# Mutating a minibinder against a DNA-binding protein

The target is a DNA-binding protein with this sequence: MTPEIEELLERAKLSQKAAANLLRDGFANFAASRAYYSMFYMALLLFKGLSFSTHSAVIAAYGKEFAKTKLLDPEFHRLLLEAQDRRNIGDYGMIGGIEEKEAQEIIDWSKKFSRAAEKYFTQAF

The starting minibinder is: MDIIEALEAFARGEISDEEARRYLEAELEYLKRLLEKDPDDYDEFRDDVFFIEALLKSGRINKTKVRGALHLLKYSEEMFKRR

Predicted structure:
């Protein structure tokens, strides 16, 4: 595994840990944001760290290369899009905008996606 | 003293609200400079900036909010020290 790939995996794991800590302390908006970044870094890992201009480009590439082909569960593409949409901390301050249950759902999605992506990566690459 | 040490000291009651605010302002300036330099690679640090800005606008810094800031900043610090 290259240093760049190891870094993406570490970022995904750290983001997921931060999300759990933030949710425990009542910062659901920030927890959801960190859970989204965990999923985003795992999506980048599947592309071996290729450069993309935007987050949406990475998610679209996942949809095309992994979801449409059924190399990974197509549901993860919907979850990536949903997590991106729910990641909104700009207008809500420290608390509000997203419920604890909603943030926990995104954390759960991040755990499922991480397991699937990591398994796929280690078997295919 | 770095921002992590400062916030931990604040949580222990070892520095004042005013002292903690000075460390937070310095960190905010630093993070904004990083985002200005490479906004795509540091996009996730927008959370850190936003959290610190919200914390500084509150009347008093409380320990629960400091714990939130620590969760974000410890991740950011680890990423930088590996660079």

All structures and binding effects here are model predictions, and experiments might show otherwise.

## Phenylalanine 51 to glutamine, leucine 72 to valine

On binder helix 3, Phe51 lies against target Phe27, Phe30 and Met94, while Leu72 on helix 4 meets target Leu22, Phe30 and Arg34. It would seem that these mutations leave predicted affinity far lower. The variant cannot be placed reliably, probably because both changes strip hydrophobic surface from the interface.

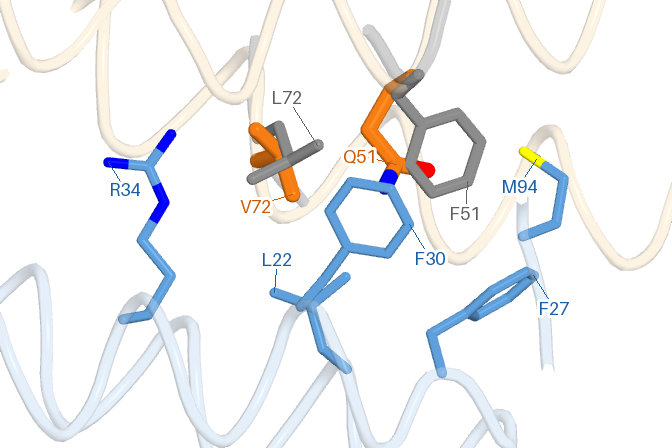
Phenylalanine 51 to glutamine and leucine 72 to valine, overlaid on the parent's pose, with old side chains gray, new ones orange, and target Leu22, Phe27, Phe30, Arg34 and Met94 blue. Dashes in these pictures mark polar contacts in a single prediction; a bond that most other predictions lack is treated as absent in the text.

## Aspartate 43 to glutamate, lysine 65 to methionine

Binder Asp43, on helix 3, hydrogen-bonds to target Tyr37, and Lys65, on helix 4, rests on target Met94. In sum, the prediction is an improvement, and this variant becomes the parent. Both contacts persist, and Glu43 adds a salt bridge to target Arg87. Its longer reach may help, though Met65 could share the credit.

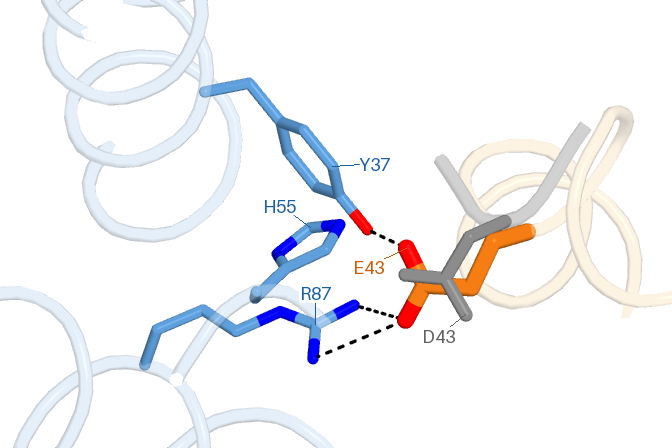
Aspartate 43 to glutamate, with target Tyr37, His55 and Arg87.

## Phenylalanine 50 to glutamate, histidine 71 to threonine

Binder Phe50, on helix 3, covers target Phe30, Gly93 and Met94. His71, on helix 4, touches target Asn21 and Leu22 and hydrogen-bonds to Asp25. The variant behaves as an improved binder in the model and is carried forward. Glu50 keeps target Phe30 despite the nearby negative Asp91, and Thr71 settles against target Ala18 and Leu22. A smaller residue may seat helix 4 better, but neither mutation is tested alone.

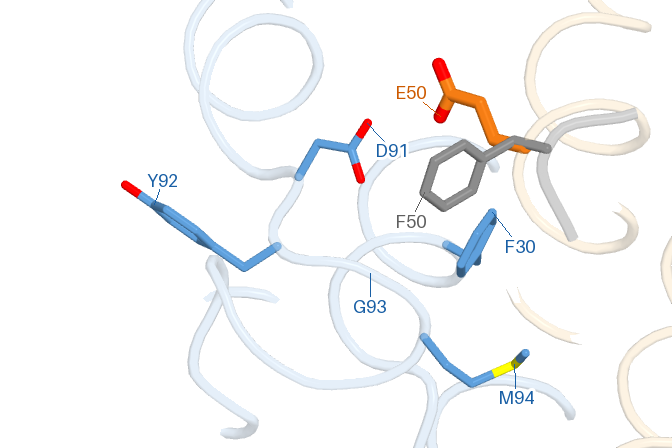
Phenylalanine 50 to glutamate, with target Phe30, Asp91, Gly93 and Met94.

## Alanine 54 to methionine, methionine 79 to valine

Binder Ala54, on helix 3, touches target Met94, and Met79, on helix 4, meets target Arg11 and Tyr41. The direction of predicted binding is upward, and both mutations pass into the parent. Val79 retains only target Arg11, while Met54 lies across target Phe27 and Phe30. Covering those rings is a plausible source of the gain, although the valine may contribute.

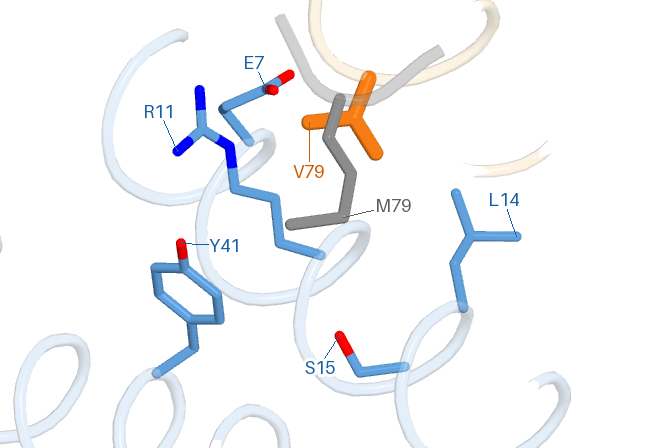
Methionine 79 to valine, with target Arg11, Leu14 and Tyr41.

## Threonine 64 to serine, glycine 68 to alanine

On binder helix 4, Thr64 leans on target Asp25 and Phe27, while Gly68 only grazes those residues and Leu22. Against the target, this form is predicted to perform on a par with the parent, which stays. Ser64 loosens its contacts as Ala68 picks up target Phe27, so the effects may cancel.

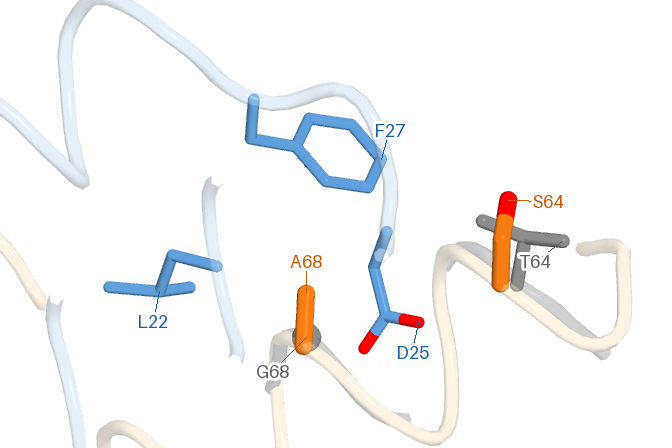
Threonine 64 to serine and glycine 68 to alanine, with target Leu22, Asp25 and Phe27.

## Arginine 67 to methionine, leucine 72 to isoleucine

Binder Arg67, on helix 4, forms a salt bridge with target Asp25, close to Arg24, and Leu72 sits against target Leu22 and Arg34. These mutations would seem to leave computed affinity lower. Met67 hardly reaches target Asp25, and Ile72 trades target Arg34 for Phe30. Either the lost charge pair or the altered branching could be responsible.

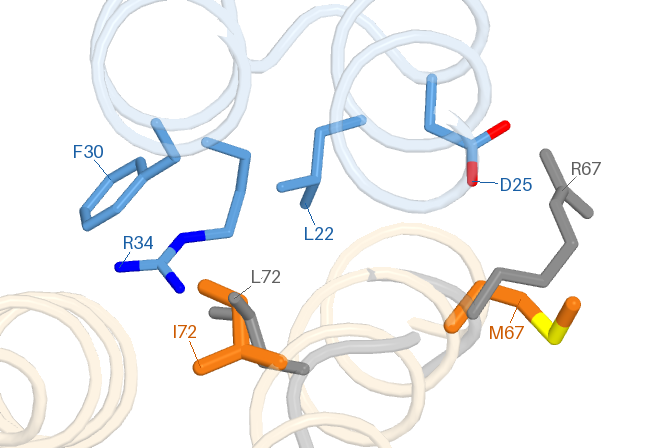
Arginine 67 to methionine and leucine 72 to isoleucine, with target Leu22, Asp25, Phe30 and Arg34.

## Glutamate 50 to asparagine, leucine 72 to asparagine

Binder Glu50 rests on target Phe30, and Leu72 on target Leu22 and Arg34. The prediction amounts to a large setback. Asn50 still meets target Phe30, but Asn72 makes only glancing contact. A polar amide in that largely hydrophobic site is the likelier culprit.

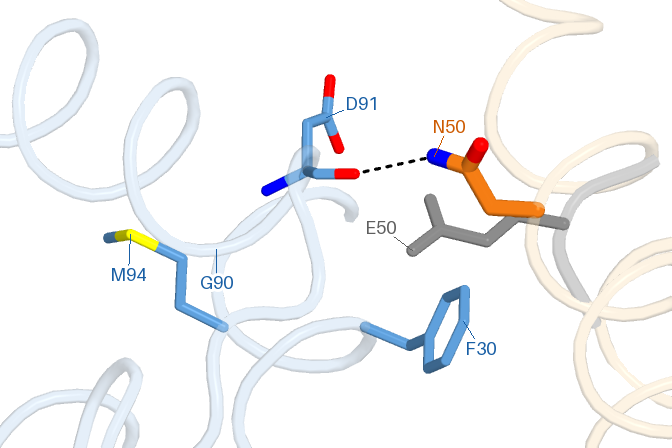
Glutamate 50 to asparagine, with target Phe30 and Asp91.

## Glutamate 50 to leucine, valine 79 to isoleucine

Binder Glu50 lies on target Phe30 near Asp91, and Val79 touches target Arg11. The modelled variant behaves as a binder equivalent to the parent and is not kept. Both new side chains pack as the old ones do. Removing the like charge brings no evident gain, suggesting that the repulsion costs little.

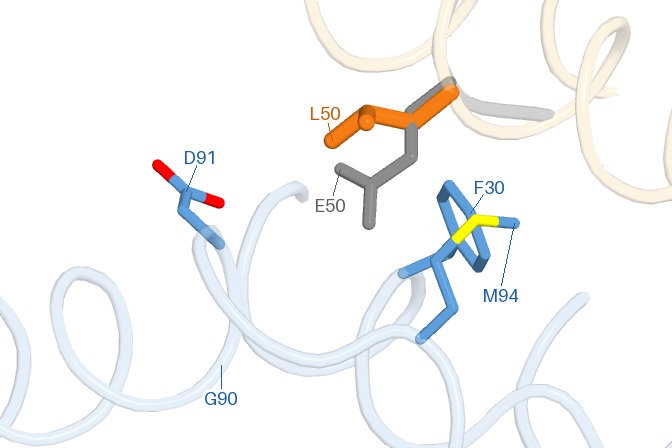
Glutamate 50 to leucine, with target Phe30, Asp91 and Met94.

## Lysine 37 to glutamate, valine 79 to isoleucine

Lys37, on binder helix 2, has no lasting contact with the target, while Val79 meets target Arg11. Predicted binding moves in neither direction, so the parent stands. Glu37 also stays out of contact, and Ile79 finds no new partner, which probably explains the indifference.

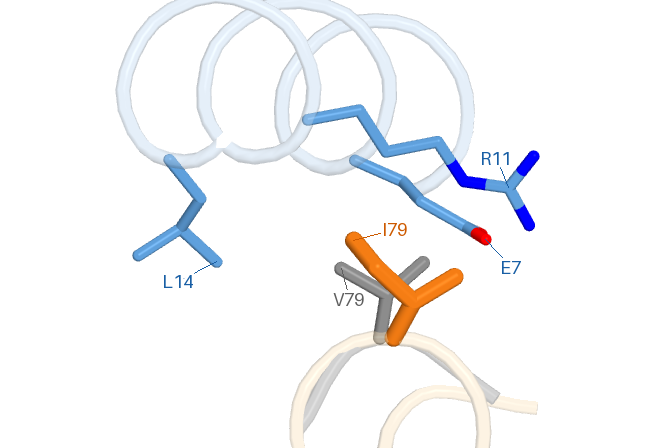
Valine 79 to isoleucine, with target Glu7, Arg11 and Leu14.

## Glutamate 43 to tyrosine, glycine 68 to leucine

Binder Glu43 links target Tyr37 and Arg87, and Gly68 skims target Leu22, Asp25 and Phe27. This form is expected to perform far worse against the target than the parent. No dependable complex emerges. Tyrosine cannot make the salt bridge and leucine may crowd the space around position 68, but the two effects cannot be separated.

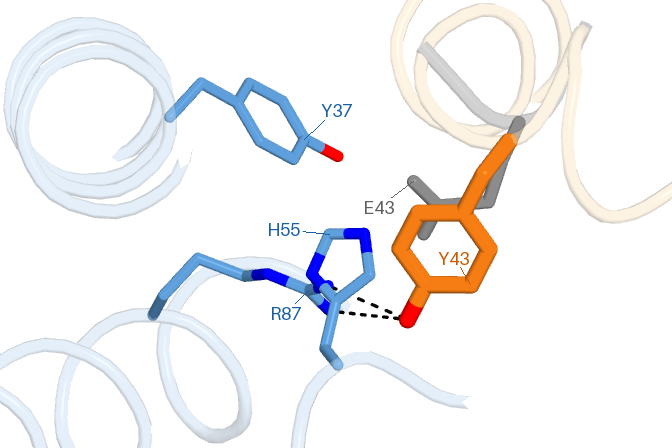
Glutamate 43 to tyrosine, with target Tyr37, His55 and Arg87.

## Methionine 54 to serine, threonine 64 to tryptophan

Binder Met54 spans target Phe27 and Phe30, and Thr64 touches target Asp25 and Phe27. It would seem that the pair leaves modelled affinity lower. Trp64 keeps target Phe27 and hydrogen-bonds to the Asp25 backbone, while Ser54 reaches only target Met94. Losing methionine's cover of the rings may outweigh whatever tryptophan adds.

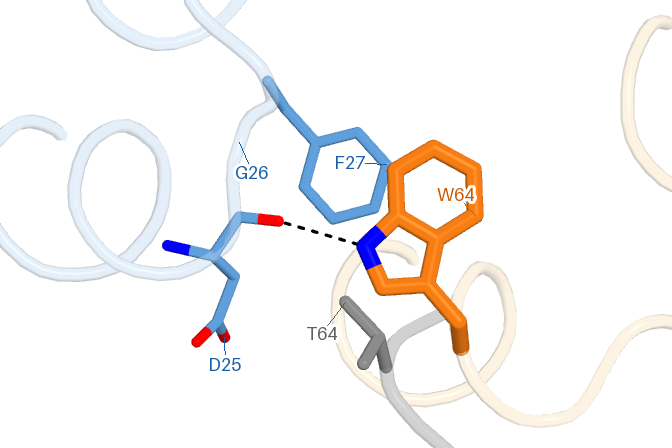
Threonine 64 to tryptophan, with target Asp25, Gly26 and Phe27.

## Glutamate 50 to phenylalanine, threonine 64 to serine

In the parent, Glu50 contacts target Phe30, and Thr64 contacts target Asp25 and Phe27. Overall, the prediction is a setback. Phe50 finds no stable partner, Ser64 only brushes target Phe27, and binder Met54 slips off that ring. Looser packing there may matter more than the identity of residue 50.

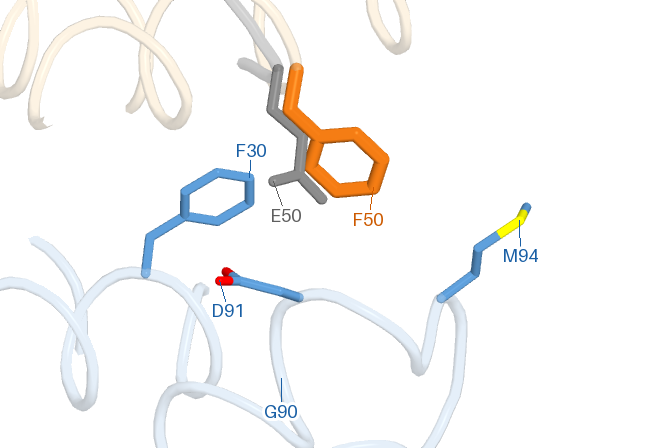
Glutamate 50 to phenylalanine, with target Phe30, Asp91 and Met94.

## Phenylalanine 51 to isoleucine, tyrosine 75 to lysine

Binder Phe51 nestles against target Phe27 and Phe30. Tyr75, on helix 4, lies along target Leu14 and Ser15, hydrogen-bonding to the latter. In the model, the variant behaves as a severely compromised binder. Ile51 and Met54 both lose target Phe27. Lys75 keeps the tyrosine's partners but brings positive charge near target Arg34, so poorer packing and repulsion may both count.

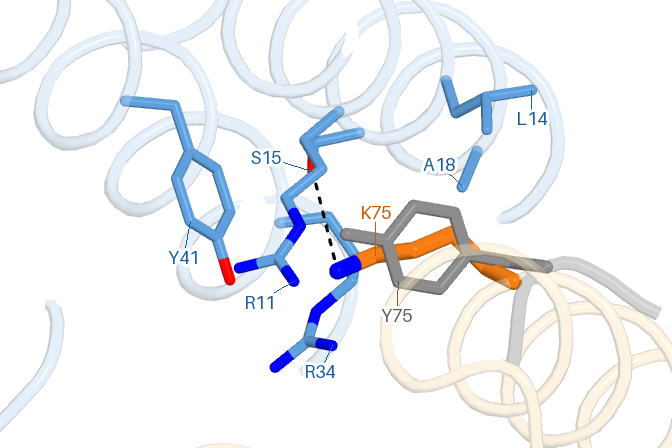
Tyrosine 75 to lysine, with target Leu14, Ser15, Ala18 and Arg34.

## Aspartate 47 to glutamate, phenylalanine 51 to leucine

Asp47, on binder helix 3, touches target Phe30, hydrogen-bonds to Ser33 and pairs with Arg34. A turn away, Phe51 meets target Phe27 and Phe30. The direction of computed binding is sharply downward. The new residues keep the same partners, so their contacts do not explain the drop. Binder Met54 does lose target Phe27, hinting that exact shape matters here.

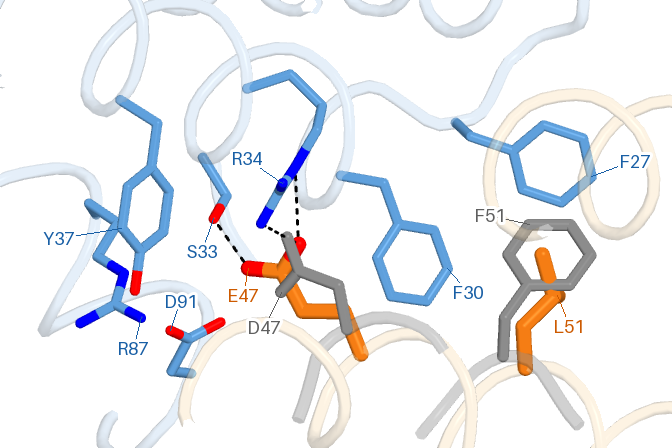
Aspartate 47 to glutamate and phenylalanine 51 to leucine, with target Phe27, Phe30, Ser33 and Arg34.

## Glutamate 44 to histidine, methionine 65 to arginine

Binder Glu44, on helix 3, pairs with target Arg34, lies against Tyr37 and Tyr41, and hydrogen-bonds to Tyr41. Binder Met65 scarcely reaches target Phe27. This form is predicted to perform about as well as the parent, which is retained. His44 only grazes target Tyr37, and Arg65 remains peripheral. The lost interactions may be worth little, or new packing by binder Leu72 and Tyr75 may compensate.

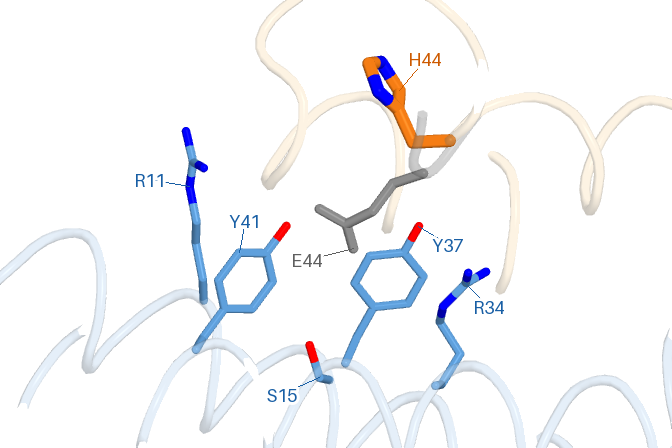
Glutamate 44 to histidine, with target Arg34, Tyr37 and Tyr41.

## Glutamate 43 to aspartate, methionine 65 to isoleucine

Binder Glu43 engages target Tyr37 and Arg87, while Met65 sits at the fringe of target Phe27. These mutations would seem to leave predicted affinity much lower. Asp43 keeps the hydrogen bond and salt bridge, and Ile65 closes onto target Phe27, so the cause is not obvious. Isoleucine may displace its neighbours, since Met54 loses target Phe27 and Thr64 loses target Asp25. The shorter acid could also strain the fit.

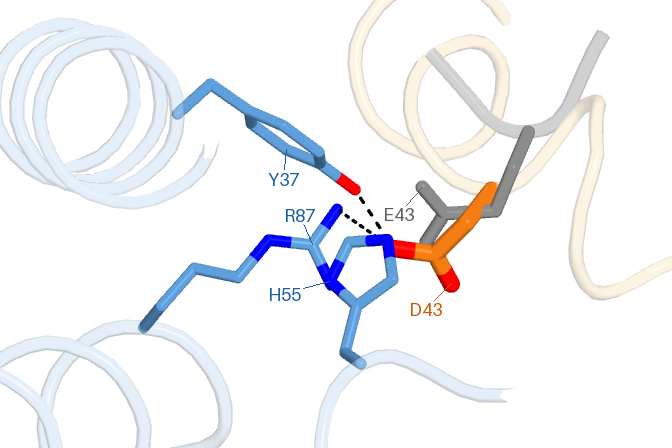
Glutamate 43 to aspartate, with target Tyr37, His55 and Arg87.

## Aspartate 41 to lysine, glutamate 50 to phenylalanine

On binder helix 3, Asp41 has no persistent target contact, and Glu50 rests on target Phe30. The prediction comes out as a neutral change, and the parent stays. Lys41 remains unengaged and Phe50 lies on target Phe30, suggesting that position 50 accepts quite different side chains.

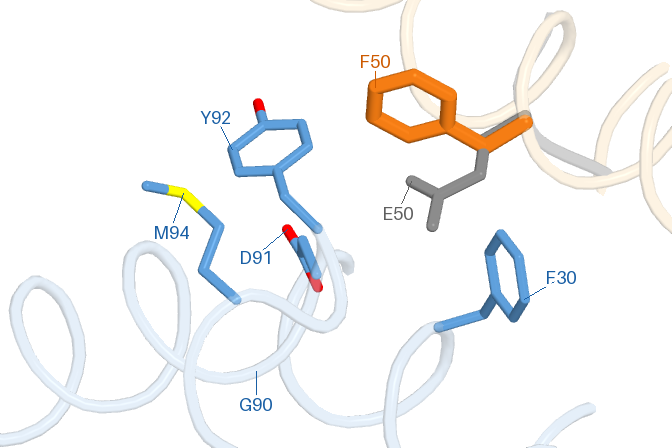
Glutamate 50 to phenylalanine, with target Phe30, Asp91, Tyr92 and Met94.

## The resulting design and what the target wants

The best design is predicted to bind far better than the start, with a confidently modelled interface. It carries aspartate 43 to glutamate, phenylalanine 50 to glutamate, alanine 54 to methionine, lysine 65 to methionine, histidine 71 to threonine and methionine 79 to valine.

Its sequence is: MDIIEALEAFARGEISDEEARRYLEAELEYLKRLLEKDPDDYEEFRDDVEFIEMLLKSGRINKTMVRGALTLLKYSEEVFKRR

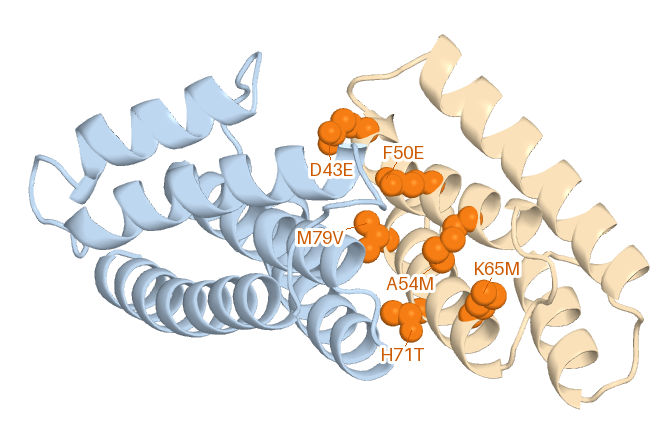
The final complex, with the target pale blue, the binder pale orange and side chains that differ from the start as orange spheres.

Because the mutations come in pairs, preferences at single positions are inferences. The predictions favor close hydrophobic cover of target Leu22, Phe27 and Phe30, supplied by an aromatic Phe51, a long, flexible Met54 and Leu72, with compact threonines at binder positions 64 and 71. Around this core they favor complementary charges: Glu43 for target Arg87, Asp47 for target Arg34, and Arg67 for target Asp25. The length of those acids may matter as well as their charge. Binder Tyr75 adds packing and a hydrogen bond at target Leu14 and Ser15.

Binder positions 37, 41, 44, 50 and 79 appear more forgiving. The predictions argue against polar or reshaped side chains at 51 and 72, a small residue at 54, isoleucine at 65, bulk at 68 and positive charge at 75, and more broadly against changes that pull the binder's core away from target Phe27.